Engineer: The target is a SnoaL-like domain-containing protein from Actinomycetes, possibly just one domain of it. The site spans helices, strands and neighbouring loops, and the binder is a nanobody, numbered sequentially along its chain.

Target: MTPSEIFDSMRARWLANLPTCEADSLADDVVIETPFAAPGRPTRTEGKQRVLEYTQAGRAVFPVRFDDCRNVVVHETADPEVIVVEYELVGTHTATGVTASAPFIGVLRTRDGKLAHWREYQHTLAIAQAVGQA

Starting nanobody: QVQLVESGGGVVQAGGSLRLSCAASGSTLSKYPNAWYRQAPGNVRRLVAAINEKYGIINYEDSVRGRFTISRDNAENTVSLQMNSLKPEDTAIYYCNVLDMEYYGDPPIDSWGQGTQVTVSS

Predicted starting complex, target first:
Amino acid sequence: MTPSEIFDSMRARWLANLPTCEADSLADDVVIETPFAAPGRPTRTEGKQRVLEYTQAGRAVFPVRFDDCRNVVVHETADPEVIVVEYELVGTHTATGVTASAPFIGVLRTRDGKLAHWREYQHTLAIAQAVGQA
Amino acid sequence: QVQLVESGGGVVQAGGSLRLSCAASGSTLSKYPNAWYRQAPGNVRRLVAAINEKYGIINYEDSVRGRFTISRDNAENTVSLQMNSLKPEDTAIYYCNVLDMEYYGDPPIDSWGQGTQVTVSS
């Protein structure tokens, strides 16, 4: 899969309320980074097993259901295995019914058709406000 | 530090039932979301069921929905997994964990118990 096809799969999975990643789409040594993660939270998750545990946990118990992933802009780079993608996730809080959105930037790298690195720059304040932690 | 102890595994024939139990020391389970994971030989550990009572959330992997029930007993400080209509593909080591979900995307705690073996014979 190309990096853009990997992102399309992630988007489809978010909208289906599924964990972000499938085992078959990940390199064994995959790395996910979240440089803007809230203070005291991990900014780096390494390895296929930990990434699957992480994304499954987040989807399973996070109190927001995703309604849309919009304003998607894909920037192809000189390296065909690397893209930069801008997107906005729209979600509804499962307990309050309040809808909110947050913008993101992701840098995705593939190797041998699998996700090898994903660095996601999150709008941490908007996310905290959406879940009632702002 | 949190220590997790799974129990209740065993060998059963297909169509049978088992009830797994998880106790945590060093934490009150009701303060956090909880989950059951399983790992079949040669596979990664995968989430099976999760509960976040604060928000009324209970989720299951599709392959177990309708057969497995996660529940929590706050008086006993335990989380349980009732497994009915067991199939050979449910054979795995089952683990519980506490999810430190103060924010989007938080992982399970890094410390896993030894798990409890479930073996379903055909």

Analyst: Every structure here, and every gain, loss or tie in binding, is computed rather than measured. Each step is compared with the current lead, initially the starting nanobody.

Engineer: Is Y104P, in CDR3, worth pursuing for binding?

Analyst: Yes, it is predicted to bind better, and it becomes the current lead. Tyr104 lies against the target's Phe62 and Phe66; proline keeps Phe62 and trades Phe66 for Ile127. Its compact, rigid ring may help shape the loop against this hydrophobic patch.

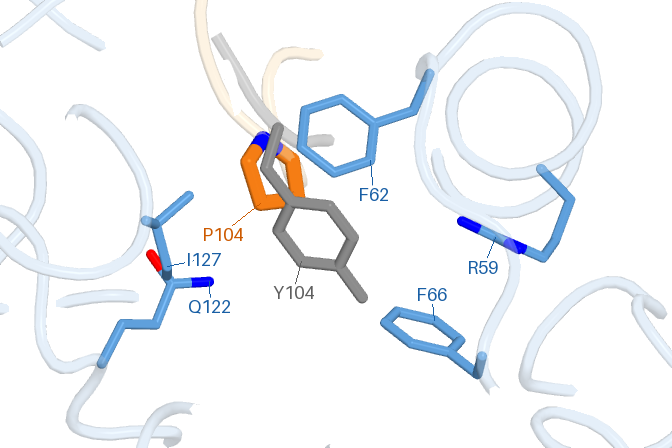
Y104P near the target's Phe62, Phe66 and Ile127, with the old side chain gray, the new one orange and target residues blue. The close-ups each come from a single predicted structure, whose polar contacts are dashed; the text follows the consensus of the predictions, so the two can differ.

Engineer: Would N52Y with Y55S, both in CDR2, change binding?

Analyst: Yes, predicted binding is far weaker, so neither stays. Asn52 hydrogen-bonds to the backbone of the target's Val61, while Tyr55 rests against its Pro63 and His93. The variant has no reliable modelled placement, and either substitution could be responsible.

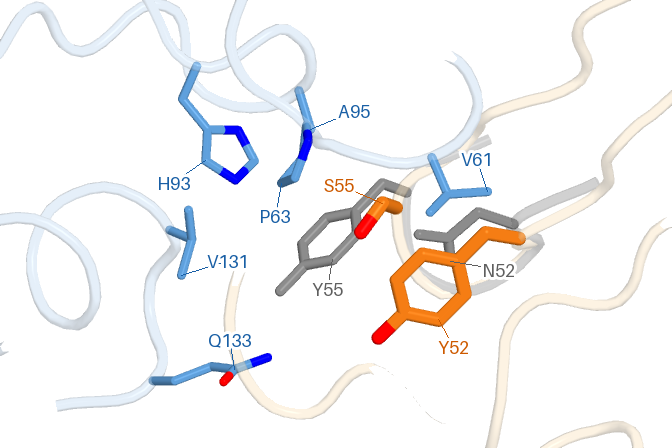
N52Y and Y55S near the target's Val61, Pro63 and His93.

Engineer: If the current lead acquires E102N in CDR3, which way does binding move?

Analyst: Downward, in the prediction, so Glu102 stays. It only grazes the target's Arg41 and Val131, whereas asparagine sits against Arg41. The contacts don't explain the decline, though losing a negative charge near arginine may matter.

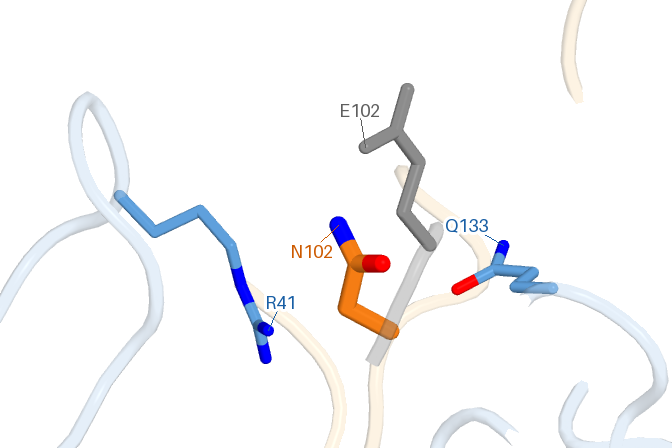
E102N with the target's Arg41 and Gln133.

Engineer: Is the CDR3 pair M101F and Y103W worth pursuing?

Analyst: Yes, modelled binding improves, and both join the current lead. Position 101 moves from the target's Ala57 to Gly58 and Val61. Tyr103 touches the target's Ala38, Ile127 and Ala128, whereas tryptophan nestles among its Phe62, Phe66, Leu89, Phe104, Gln122 and Ile127. A broad ring plausibly suits that largely hydrophobic pocket, but neither substitution can take sole credit.

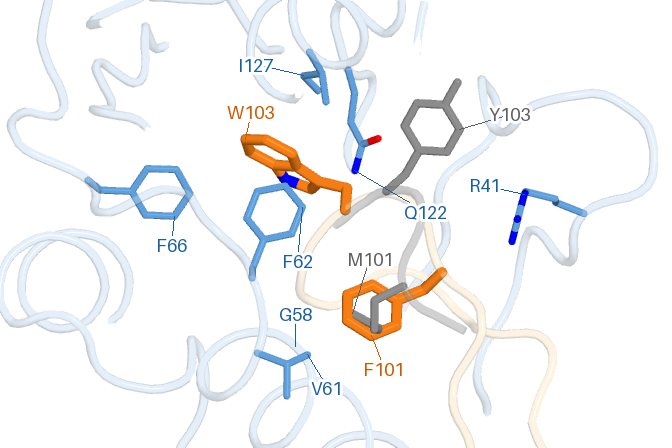
M101F and Y103W with the target's Gly58, Val61, Phe62, Phe66 and Ile127.

Engineer: Would Y55L in CDR2 with D106N in CDR3 make any difference?

Analyst: Yes, binding is expected to be much weaker, and both are dropped. Tyr55 contacts the target's Pro63 and His93. Asp106 touches its Thr34 and hydrogen-bonds to Gln122, though close to the like-charged Glu120. Removing that repulsion sounds helpful, but the variant cannot be docked with confidence, so its contacts are unknown.

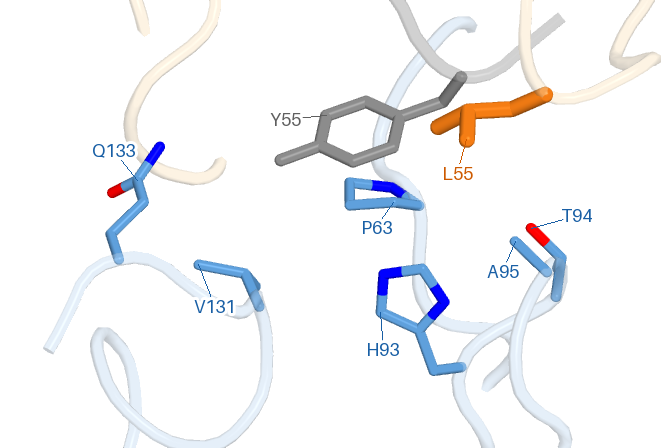
Y55L near the target's Pro63, His93 and Ala95.

Engineer: Suppose we add N59V in CDR2 and D106S. Which way does binding go?

Analyst: Sharply downward, by the prediction, so the current lead stands. Asn59 hydrogen-bonds to the backbone of the target's Ala60, which valine's side chain cannot do, and serine may fall short of Asp106's partner, Gln122. These are only possibilities, since the placement is again uncertain and the substitutions come together.

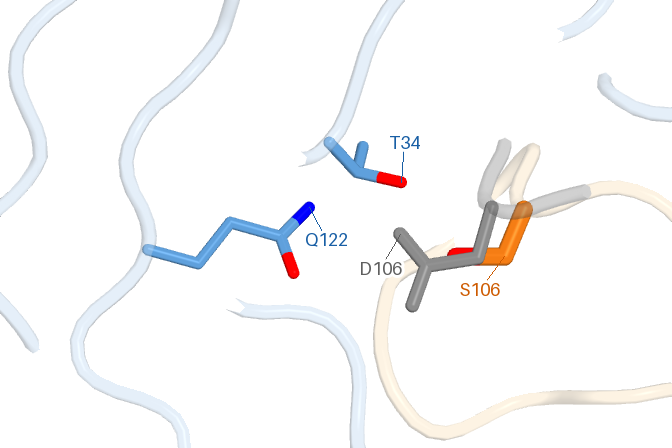
D106S with the target's Thr34 and Gln122.

Engineer: Is I51W in CDR2 with P107L in CDR3 worth taking further?

Analyst: No, it is predicted to bind worse, and neither is kept. Position 51 only brushes the target's Val61 either way. Leu107 retains proline's contacts with the target's Pro42 and Thr43, adding Thr34, Arg44, Thr45, Tyr54 and a backbone hydrogen bond to Arg41. However, the binder's Glu102 loses the salt bridge it makes to Arg41 in the current lead. Wider contact may come at the cost of loop shape, or the bulky tryptophan may be at fault.

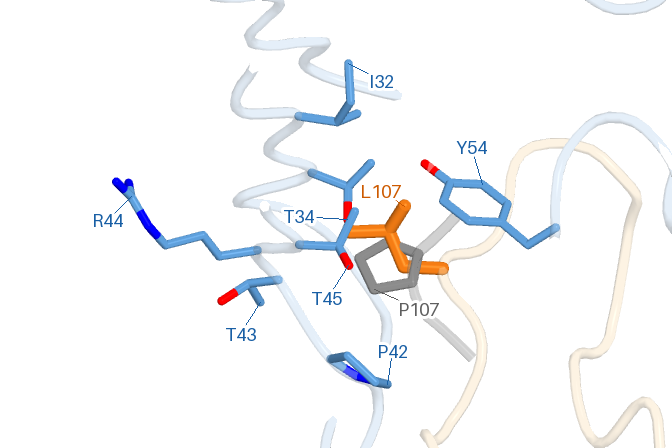
P107L among the target's Thr34, Pro42, Thr43, Arg44, Thr45 and Tyr54.

Engineer: Would N52D alone alter binding?

Analyst: Yes, computed binding is far weaker, with no trustworthy pose, so Asn52 stays. Its amide can donate a hydrogen bond to the backbone of the target's Val61. Aspartate is similar in size but normally cannot donate, and would put a charge against a nonpolar residue. That suggests the neutral amide matters.

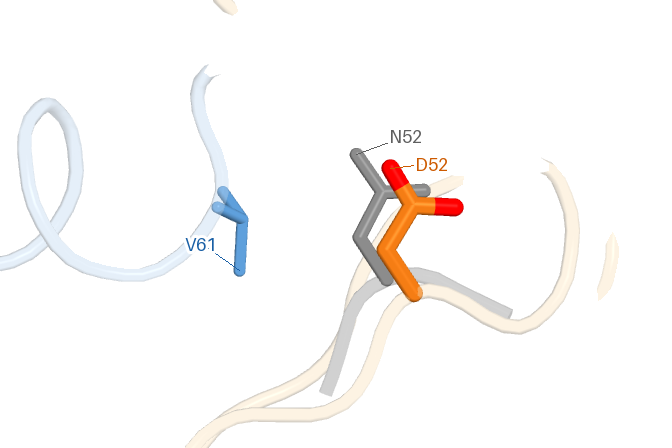
N52D beside the target's Val61.

Engineer: Where would D100G, in CDR3, send binding?

Analyst: Steeply downward, in the model, and it is discarded. Asp100 holds the target's Arg41 through a salt bridge and a backbone hydrogen bond, while glycine makes no lasting contact. The binder's Phe101 also loses Gly58 and Val61, and Glu102 slips off Arg41. The aspartate probably anchors this stretch of the loop.

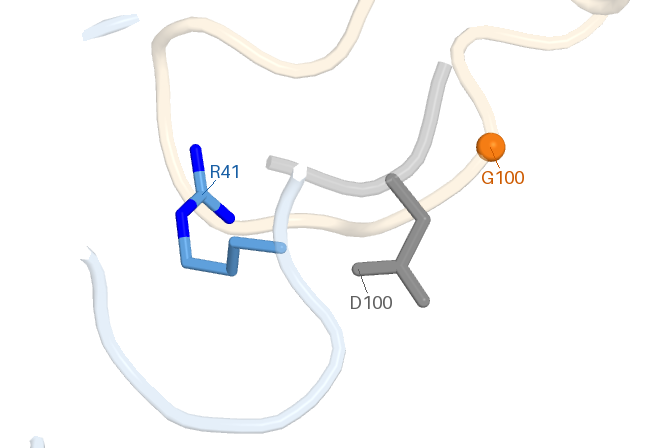
D100G beside the target's Arg41.

Engineer: Is P33A in CDR1 with I109V in CDR3 worth pursuing?

Analyst: No, predicted binding is worse, so both are left out. Alanine still touches the target's Val61, as proline does, but valine loses Ile109's contact with the target's Pro42. Shorter reach is a plausible cause, though P33A may contribute.

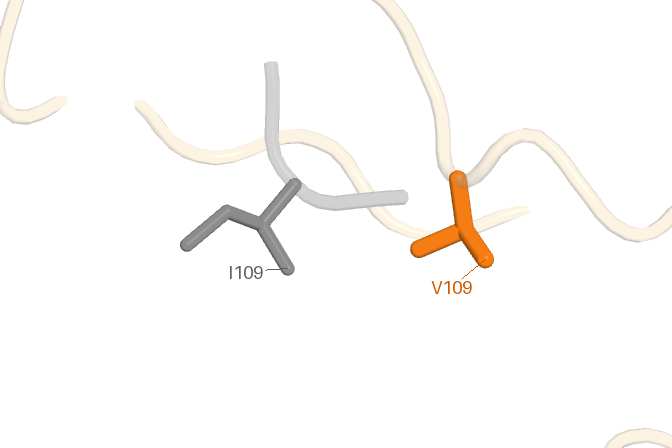
I109V with the old binder laid onto the new pose and no target residue near enough to be drawn.

Engineer: Would D110E, in CDR3, bind any differently from the current lead?

Analyst: Yes, more strongly in the prediction, and it is carried forward. Asp110 hydrogen-bonds to the target's Tyr54, while glutamate forms a salt bridge with its Arg50. Aspartate makes that bridge in the starting design, so the longer side chain may restore a pairing that has slipped out of reach.

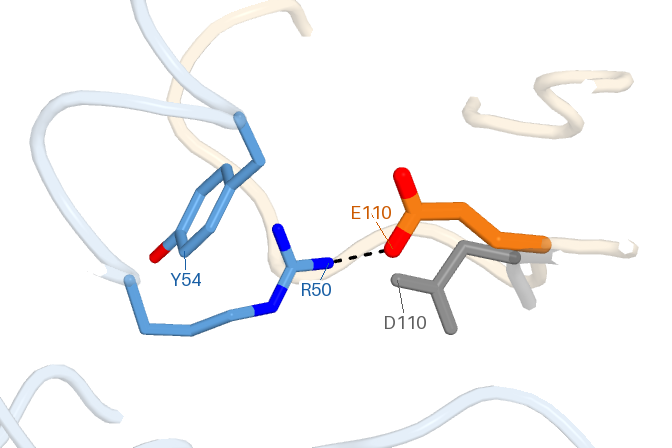
D110E with the target's Arg50 and Tyr54.

Engineer: If the current lead takes Y55L with D100K, how does binding move?

Analyst: A long way down, as modelled, and neither is retained. Tyr55 now touches the target's Pro63, His93 and Ala95 and hydrogen-bonds to the Val131 backbone; leucine keeps only Pro63. Lys100 loses aspartate's hold on the target's Arg41, and the binder shifts. Both the lost ring and the reversed charge could hurt.

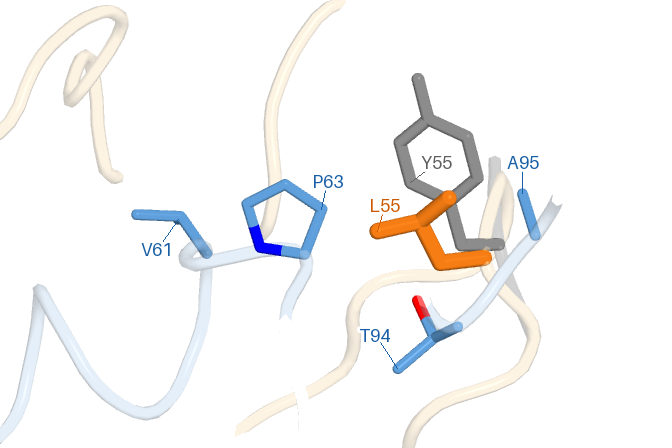
Y55L near the target's Val61, Pro63 and Ala95, with the old binder laid onto the new pose.

Engineer: Is D100L with F101L worth following up?

Analyst: No, it is expected to bind far worse, so the current lead remains. Leu100 makes no stable contact, and Leu101 leaves phenylalanine's site on the target's Gly58, Val61 and Phe62 for Arg41. The pose shifts, and the binder's Trp103 loses Phe62 and Phe66. As with glycine and lysine at 100, the missing salt bridge is a likely contributor.

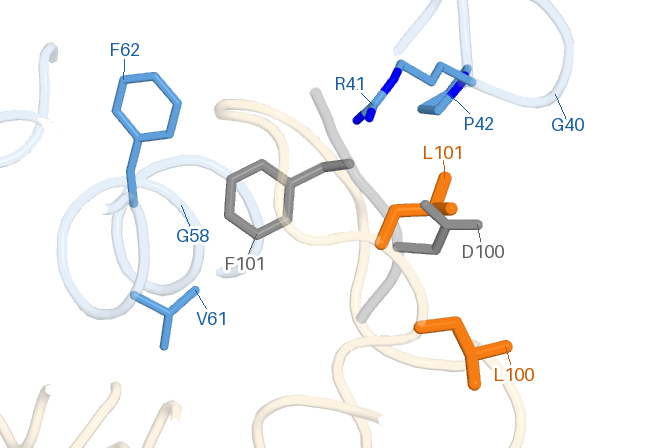
D100L and F101L with the target's Arg41, Gly58, Val61 and Phe62.

Engineer: Would W103G change binding?

Analyst: Yes, predicted binding weakens, so Trp103 stays. Glycine only skims the target's Phe62 and Ile127, vacating the pocket that tryptophan fills. The binder's Pro104 picks up Phe66, apparently without compensating. This single substitution supports the value of a large ring here.

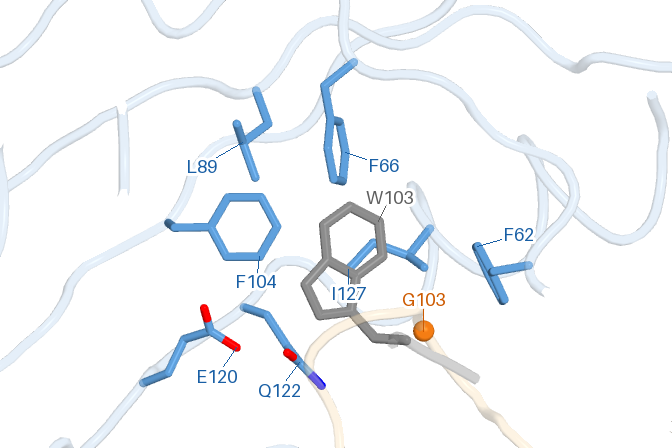
W103G among the target's Phe62, Phe66, Leu89, Phe104 and Ile127.

Engineer: Given N52H with E102R, which direction does binding take?

Analyst: Strongly downward, by the calculation, and both are set aside. His52 still touches the target's Val61 but lacks asparagine's backbone hydrogen bond. Arg102 replaces glutamate's salt bridge to the target's Arg41 with a like-charge encounter. Each fits earlier results at its position, but their shares cannot be separated.

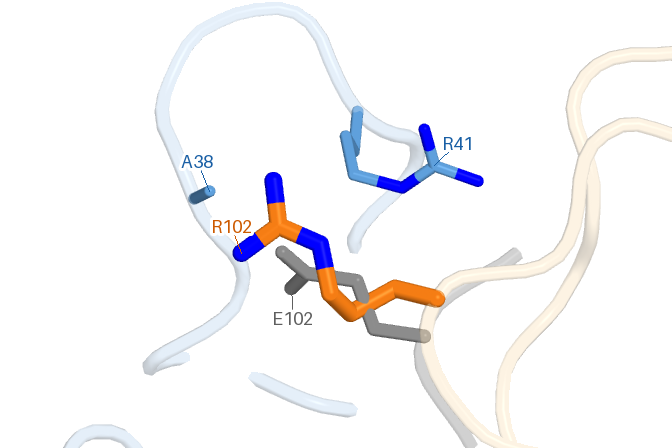
E102R with the target's Ala38 and Arg41.

Engineer: Is P104Y, restoring the original residue, worth pursuing?

Analyst: No, modelled binding is far worse, and Pro104 stays. Tyrosine keeps proline's contacts with the target's Gly58 and Phe62, adds Trp14, Arg59 and Phe66, and hydrogen-bonds to the Leu18 and Thr20 backbones. Yet the binder's Trp103 loses Leu89, and Pro107 loses Arg44. As in the first step, proline may seat the loop better, despite touching less here.

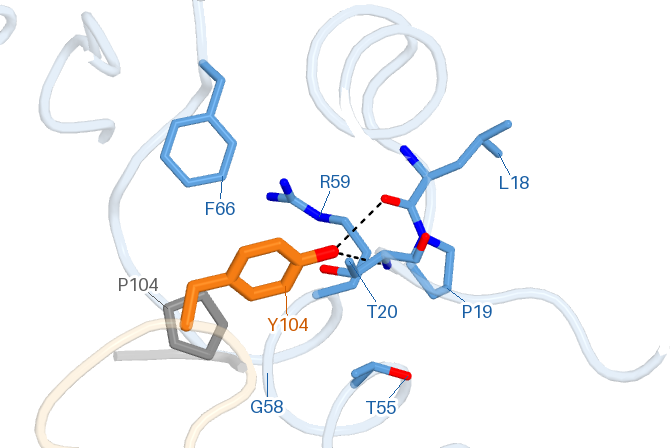
P104Y near the target's Leu18, Thr20, Gly58, Arg59 and Phe66.

Engineer: Would P33Y in CDR1 with L99F in CDR3 shift binding?

Analyst: Yes, it is predicted to be stronger, and both are kept. Tyr33 contacts the target's Val61, as proline does, while Phe99 adds Val61 to leucine's contact with Ala57. The binder's Glu102 gains a hydrogen bond to the Ala38 backbone, though Tyr55 and Asp100 lose their bonds involving backbone atoms. The rings may cover this nonpolar helix face more fully, but neither is tested alone.

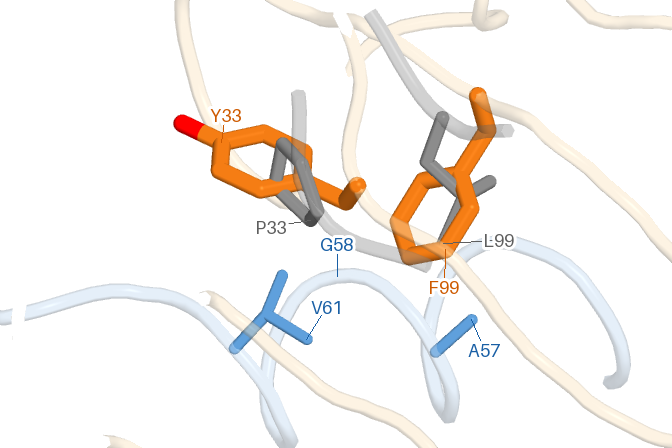
P33Y and L99F with the target's Ala57, Gly58 and Val61.

Engineer: Which design is best overall?

Analyst: That last one, carrying P33Y, L99F, M101F, Y103W, Y104P and D110E. It is predicted to bind far better than the start, with a confidently modelled interface.

Final nanobody: QVQLVESGGGVVQAGGSLRLSCAASGSTLSKYYNAWYRQAPGNVRRLVAAINEKYGIINYEDSVRGRFTISRDNAENTVSLQMNSLKPEDTAIYYCNVFDFEWPGDPPIESWGQGTQVTVSS

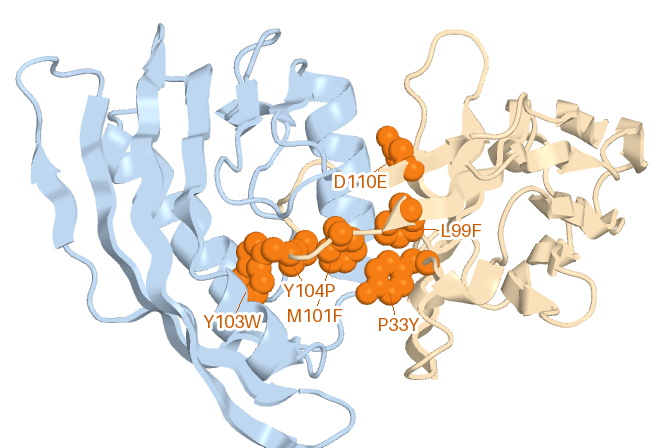
The whole final complex, with the target pale blue, the binder pale orange and side chains that differ from the start as orange spheres.

Engineer: So what does this target want from a binder?

Analyst: The predictions favor a large aromatic at binder position 103, filling the pocket around the target's Phe62, Phe66 and Leu89, with proline beside it at 104. They favor rings at 33, 99 and 101 over the target's Ala57 to Phe62, though those gains come from paired substitutions. Acidic side chains suit 100 and 102, near the target's Arg41, and glutamate suits 110, facing Arg50. Asn52 is favored for its bond to the Val61 backbone. Tyr55, Asn59, Asp106, Pro107 and Ile109 also look worth keeping, on less direct evidence.

The predictions argue against removing or reversing the negative charges near the target's Arg41, emptying the hydrophobic pocket, or putting aspartate at binder position 52. They also disfavor adding bulk merely for extra contacts, as with tyrosine at 104, where neighbouring residues lose some of their own.